Client: The nanobody covers a hydrophobic pocket of a Sphingobacteriaceae ketosteroid isomerase, along with neighboring strands and loops.

Target: MKNAMILHKANEFVKKGNYESFLAYCTQDTKWVFVGERILEGRDKVREYMKEFYLEPPVFTVEKTIEDGSYVTVTGEITLKAANGTYNHYDYCDVWRFENGKIAELKAFVIEKKS

Starting binder: EVQLVESGGGVVQPGGSLRLSCAASGFTSRFFTDYWYRQAAGIERELIASISSAGNTYYVDSVKGRFTISRDNSENTMYLQMNSLRAEDTGLYYCARQRVPIGFLVFTLSDKNFYWGQGTLVTVSS

In silico complex, binder last:
Amino acid sequence: MKNAMILHKANEFVKKGNYESFLAYCTQDTKWVFVGERILEGRDKVREYMKEFYLEPPVFTVEKTIEDGSYVTVTGEITLKAANGTYNHYDYCDVWRFENGKIAELKAFVIEKKS
Amino acid sequence: EVQLVESGGGVVQPGGSLRLSCAASGFTSRFFTDYWYRQAAGIERELIASISSAGNTYYVDSVKGRFTISRDNSENTMYLQMNSLRAEDTGLYYCARQRVPIGFLVFTLSDKNFYWGQGTLVTVSS
Repeated sequence: MKNAMILHKANEFVKKGNYESFLAYCTQDTKWVFVGERILEGRDKVREYMKEFYLEPPVFTVEKTIEDGSYVTVTGEITLKAANGTYNHYDYCDVWRFENGKIAELKAFVIEKKS
Repeated sequence: EVQLVESGGGVVQPGGSLRLSCAASGFTSRFFTDYWYRQAAGIERELIASISSAGNTYYVDSVKGRFTISRDNSENTMYLQMNSLRAEDTGLYYCARQRVPIGFLVFTLSDKNFYWGQGTLVTVSS
């Protein structure tokens, strides 16, 4: 099974708000870098982050998925409803590294779009 | 440790102008939306304008064309330029900042990521 298919399965749990099932796809020592924002070291830190910020399932698209070796790169768009009732739009590029079919690293690049 | 400090309130005649400032400190995230709210006596605090970290703006209908929100990222300060002021614009004006938890996929925002200033009074009277 290609790592891109594993990532797709994991992200379907995120879409449905099942974050614990998603976390089961992560290694215990998984490392997530949100470029220019923060670093999360370990699955427990990722869980804490999701508990604090992932209050409702996200709305996002997948435009391109590129797999080479242990890496999967995904690009797309994210839409988030702001407190003012309007929508903020973002382009994202996520670089995932896999170890033995599990998510070992994420390096995420996000840019808010001008509307 | 996040602090927002408003300034620029005062007394002005109808038709006049004021420029409010909101200086932010203690904020390290580059993803946020800044807001101006106002509260008139006996009324709930109402949103009047917002500006996202990318500069996307929103205004309620009652202030469109009269108020302009802007931000100077080099000074970490946002502004509200208020023109053609009316008596009904009188109230306590609050700035607020909402941290947007950007990383892996964007999610619905929590009120716990919302920070408020203390308010600055604007009085429009003849």

Consultant: All structures and binding changes here are computed, not measured. Numbering is sequential along each chain, with no antibody scheme.

Client: The first trial edits the binder: N to H at position 56, V to I at 100, G to M at 103 and F to L at 104. N56 hydrogen-bonds to the target's tail, V100 and G103 make little contact, and F104 fills the pocket. Is affinity gained or lost?

Consultant: Predicted affinity falls sharply, and no reliable pose emerges. Disturbing the pocket or tail contacts could explain it, but no edit is isolated.

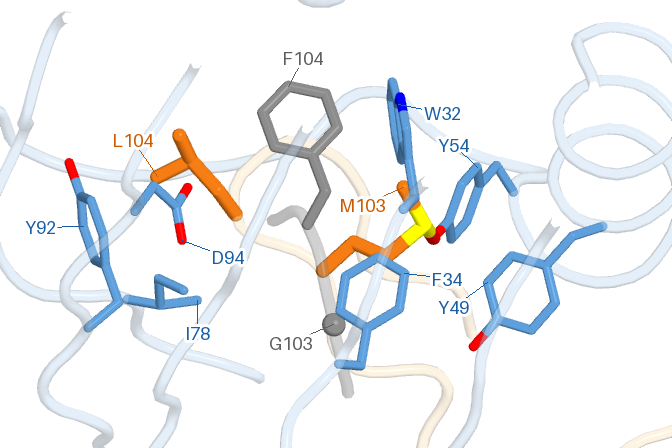
F to L at 104 and G to M at 103 near target W32, F34 and Y49, with old side chains gray, new ones orange and target residues blue. The close-ups each come from a single predicted structure, whose polar contacts are dashed; the text counts only contacts that most of the models share.

Client: Is a gain likely from F to A at position 107 and T to Y at 108? The phenylalanine rests on target P58; the threonine grazes target E56.

Consultant: A gain is predicted, making this the running best. Alanine retains target P58, while tyrosine lies against target E56, perhaps adding useful surface.

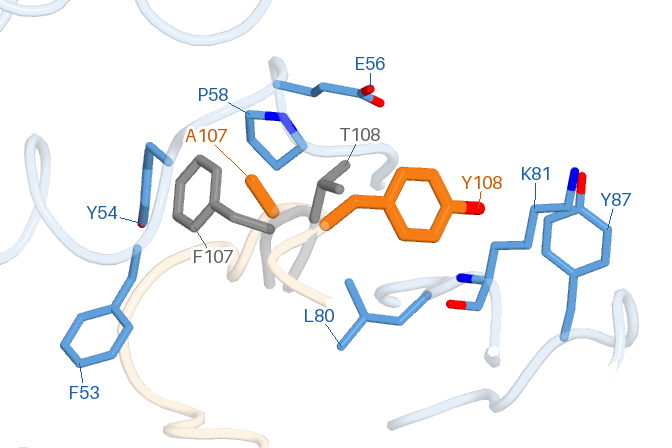
F to A at 107 and T to Y at 108 near target E56 and P58.

Client: Binder S50 hydrogen-bonds to target N84. Would S to Y at position 50 bind better or worse?

Consultant: Worse, as modelled. Tyrosine bonds to target T86, but binder R30 loses contacts with target V35, G36 and E37, which may outweigh that.

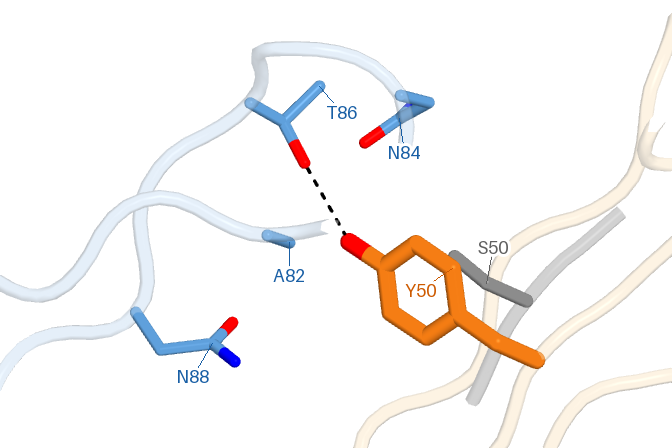
S to Y at 50 near target N84 and T86.

Client: Binder L109 only brushes target L55. Does L to P at position 109 make a better binder?

Consultant: No, a worse one in prediction. Proline makes little contact, and the loop loses packing at target I78 and P58, possibly through backbone restriction.

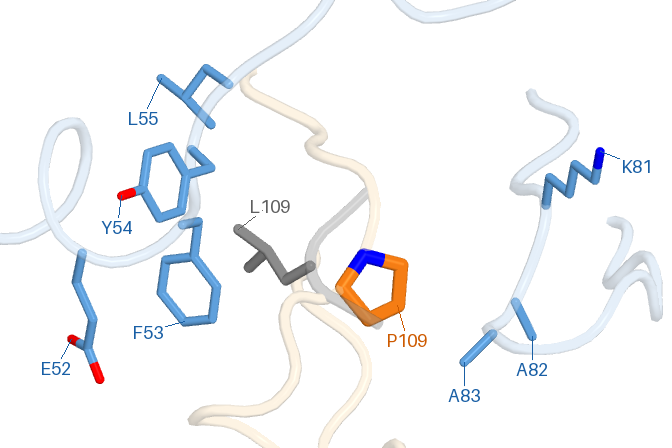
L to P at 109 near target L55 and A82.

Client: Do A to S at position 54 and Y to W at 108 gain affinity? The old residues touch target E112 and E56, respectively.

Consultant: They lose predicted affinity. Serine adds a bond to target E112 and tryptophan lies along target F53 to L55, but backbone bonds lost elsewhere may cost more.

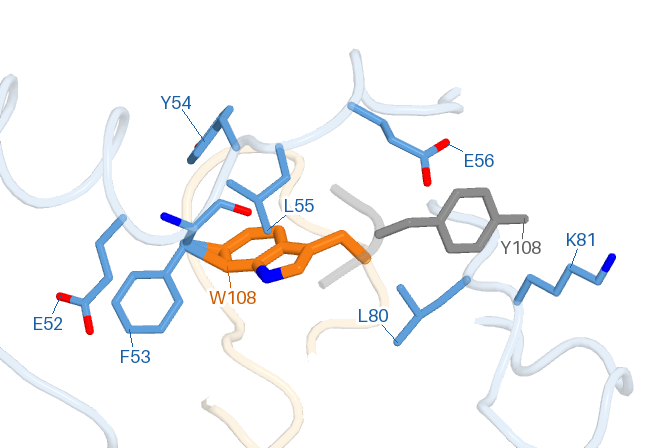
Y to W at 108 near target F53, Y54 and L55.

Client: Binder S52 hydrogen-bonds to target E112. Is S to L at position 52 likely to gain or lose?

Consultant: A large loss is expected, with no dependable pose. Leucine cannot bond to that carboxylate and may crowd it.

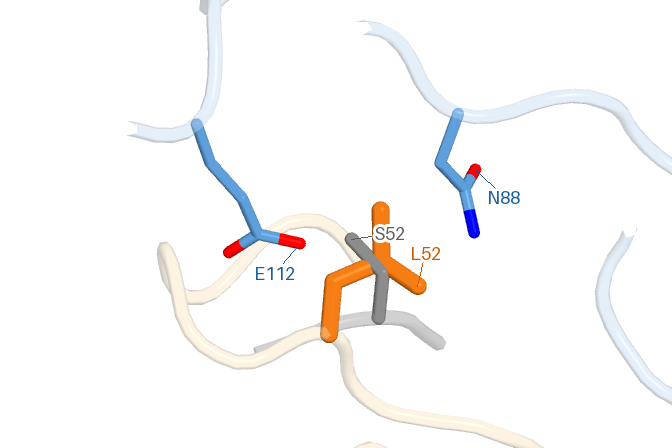
S to L at 52 near target N88 and E112.

Client: Take T to I at position 33, P to L at 101, I to V at 102 and L to G at 105. The old residues' target partners include N88, F53, V110 and F60, respectively. Better or worse?

Consultant: Better in prediction, so all four carry forward. Binder L101 and V102 keep those partners, while I33 and G105 make little contact. Binder F104 now reaches target F60, perhaps using vacated space, though credit cannot be assigned.

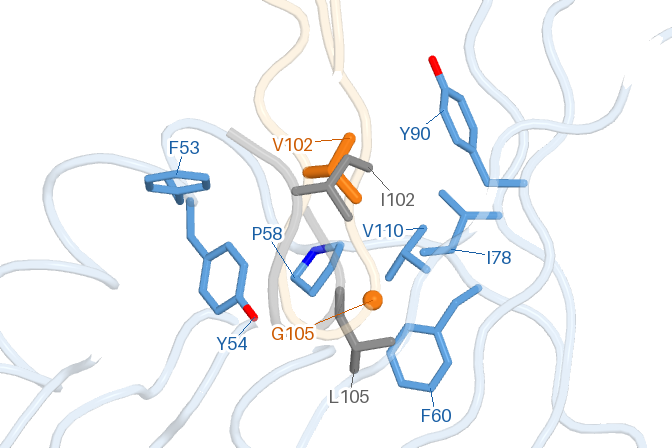
L to G at 105 and I to V at 102 near target F60 and V110.

Client: Do I to T at position 33, V to I at 102, Y to E at 108 and L to P at 109 help? The old residues skim target N88 and contact target V110, F53 and L80, respectively.

Consultant: No, modelled binding weakens. The reversions regain contacts, but proline has no stable partner and glutamate probably repels target E56.

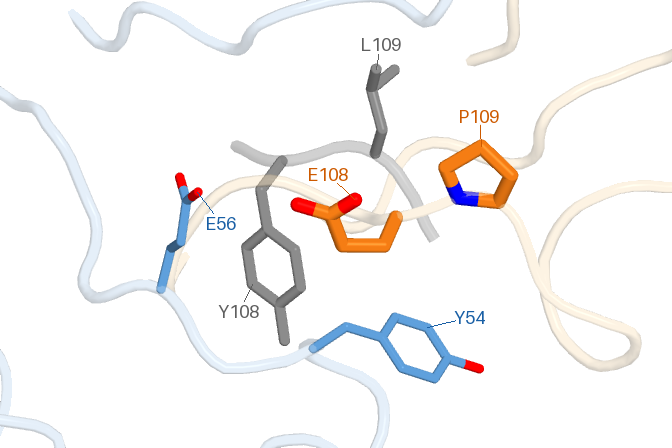
Y to E at 108 and L to P at 109 near target Y54 and E56, with the old binder overlaid on the new pose.

Client: Consider T to N at position 28, I to W at 33, S to K at 52 and A to D at 54. Binder T28 and I33 hardly engage; S52 and A54 bond to target E112. Gain or loss?

Consultant: A large computed loss. Lysine forms a salt bridge with target E112, but aspartate puts a like charge beside it, a plausible penalty.

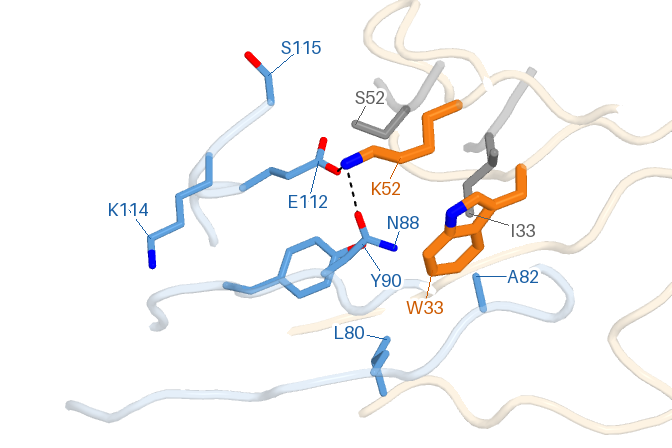
S to K at 52 and I to W at 33 near target N88 and E112.

Client: What is likely from F to A at position 31, N to D at 56, R to E at 99 and G to I at 105? The old residues respectively touch target Y90, hold the tail, neighbor target R38 and graze target F60.

Consultant: Much weaker predicted binding. Without a trustworthy pose, contacts cannot explain it.

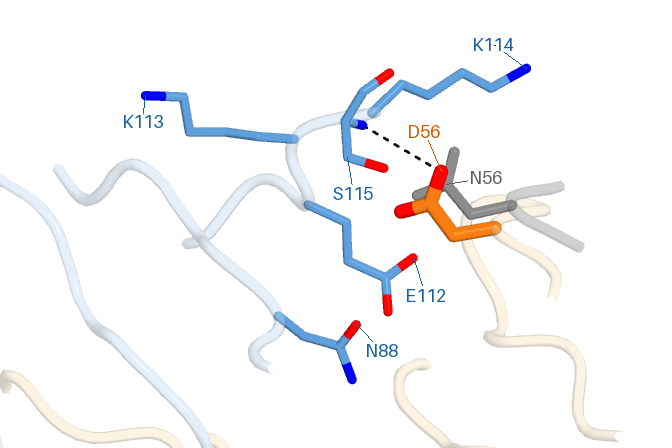
N to D at 56 near target K113, K114 and S115.

Client: Would reverting I to T at position 33, V to I at 102, G to L at 105 and A to F at 107 bind better? Binder I33 and G105 hardly engage; V102 and A107 touch target V110 and Y90.

Consultant: Worse, as modelled. Leucine reaches target V14 and Y54, but phenylalanine makes only glancing contacts. Losing alanine's fit may contribute.

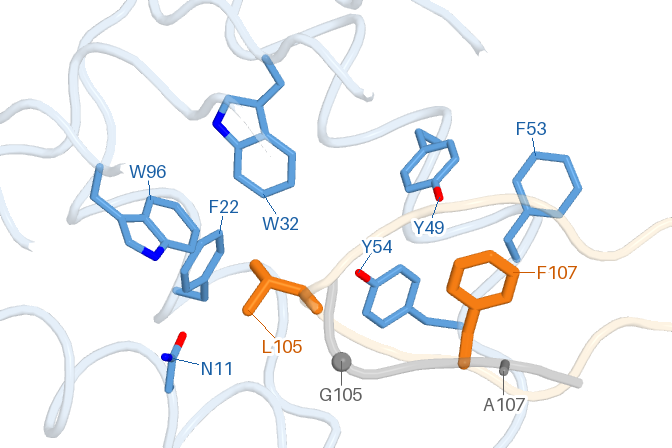
G to L at 105 and A to F at 107 near target F53 and Y54.

Client: Do S to G at position 29, I to T at 33, L to V at 101 and L to P at 109 improve it? The old residues respectively bond to target E37, skim target N88, and touch target F53 and L80.

Consultant: No, predicted binding worsens. Valine and proline keep those partners, but glycine drops the bond to target E37, one possible cause.

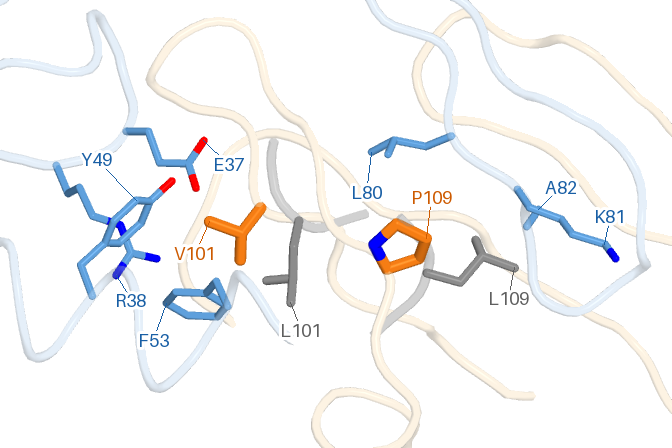
L to P at 109 and L to V at 101 near target F53 and L80.

Client: Binder A107 sits against target Y90. Does A to Y at position 107 gain or lose affinity?

Consultant: It loses computed affinity. Tyrosine instead contacts target Y54, E56 and P58, and binder F104 loses its backbone bond to target Y49, suggesting the bulk displaces the loop.

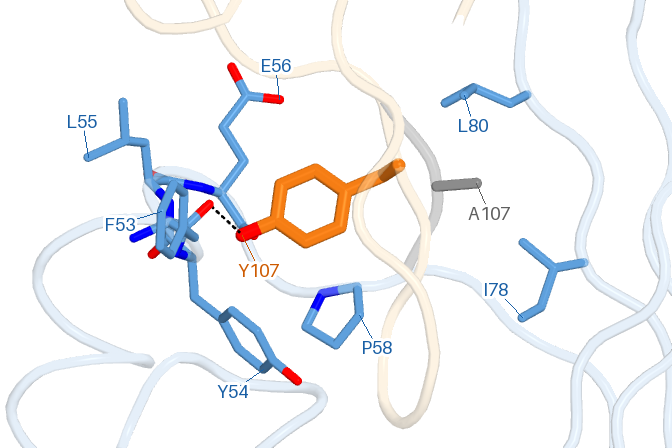
A to Y at 107 near target Y54, E56 and P58.

Client: Is S to K at position 52 alone likely to gain, replacing the serine bonded to target E112?

Consultant: A steep loss is predicted, with no settled pose. As with leucine, size probably matters, even with a complementary charge.

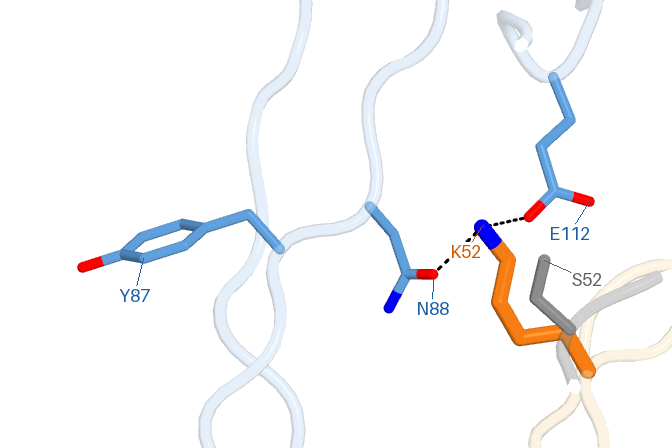
S to K at 52 near target N88 and E112.

Client: Would N to H at position 56 with V to F at 100 bind better or worse? Asparagine holds the target's tail; valine touches target L80.

Consultant: Far worse in prediction, without a credible pose. Every replacement of binder N56 so far fares badly, though always alongside other edits.

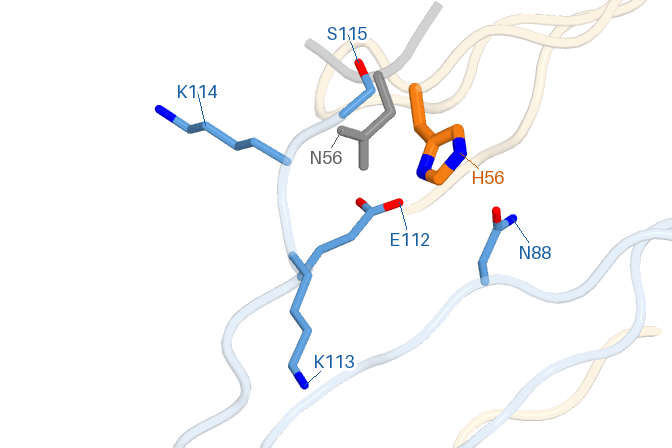
N to H at 56 near target K113, K114 and S115.

Client: Does S to Y at position 50 improve the current running best? Serine still bonds to target N84.

Consultant: Yes, modelled binding improves, and the edit is kept. Tyrosine lies on target A82 and A83 and bonds to target T86, while binder R99 gains a salt bridge to target E37. This edit hurts earlier, so its benefit apparently depends on the intervening edits at 33, 101, 102 and 105.

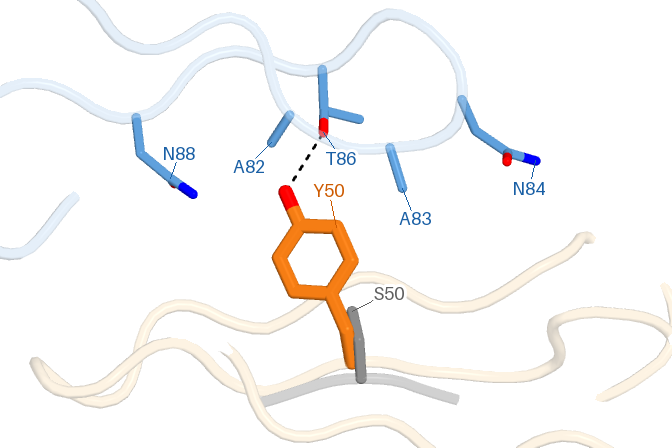
S to Y at 50 near target A82, A83 and T86.

Client: Do V to I at position 100 and L to V at 101 gain affinity? The old residues touch target L80 and F53.

Consultant: They lose much predicted affinity. Both contacts persist, but binder F104 loses target F34 and its bond to target Y49. Small shape changes may unsettle the pocket fit.

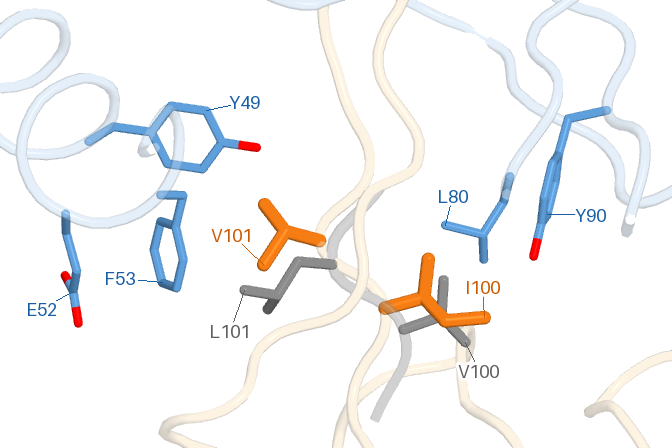
V to I at 100 and L to V at 101 near target F53 and L80.

Client: Are V to I at position 102 and A to S at 107 likely to gain? Valine touches target Y90 and V110; alanine touches target L80 and Y90.

Consultant: A large loss is expected. Isoleucine keeps target V110, serine only skims target L80, and binder F104 loses target F34. Poorer nonpolar packing is a plausible cause.

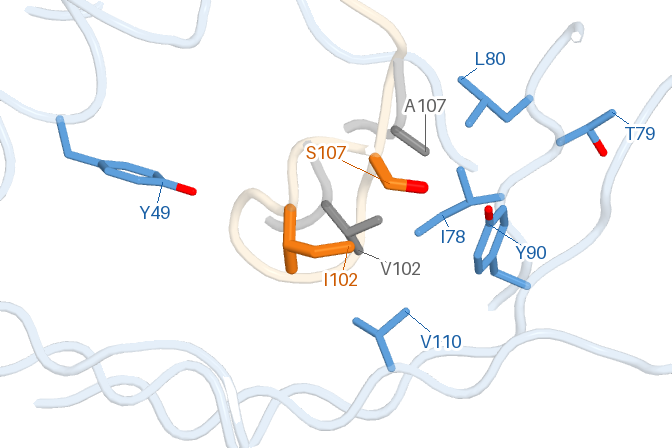
V to I at 102 and A to S at 107 near target L80, Y90 and V110.

Client: Which design is best overall?

Consultant: The one carrying I33, Y50, L101, V102, G105, A107 and Y108, predicted to bind far better than the start: EVQLVESGGGVVQPGGSLRLSCAASGFTSRFFIDYWYRQAAGIERELIAYISSAGNTYYVDSVKGRFTISRDNSENTMYLQMNSLRAEDTGLYYCARQRVLVGFGVAYLSDKNFYWGQGTLVTVSS

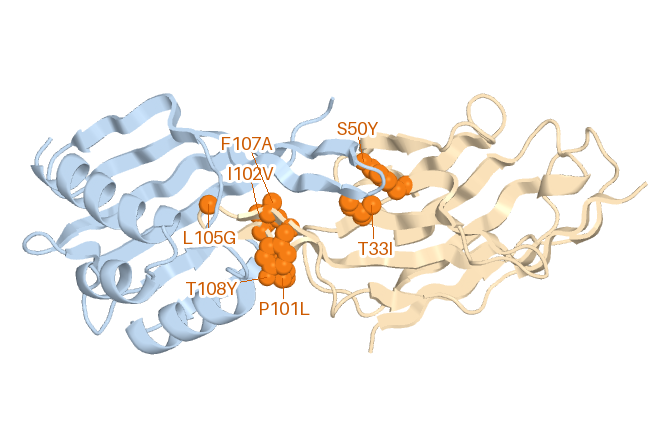
The final complex, target pale blue and binder pale orange, with changed side chains as orange spheres.

Client: What does this target want from a binder?

Consultant: The predictions favor an aromatic binder F104 in the pocket lined by target F22, W32, F34 and W96. Around it, they favor closely fitted nonpolar residues, binder V100, L101, V102, A107 and L109, with Y108 against target F53. They also favor a small, polar binder S52 at target E112, N56 on the tail, and Y50 once the other retained edits are present.

They disfavor bulk at binder positions 52 and 107, proline at 109 and, less certainly, acidic side chains beside target E56 or E112. Even conservative swaps in the pocket-binding loop can carry a large predicted cost.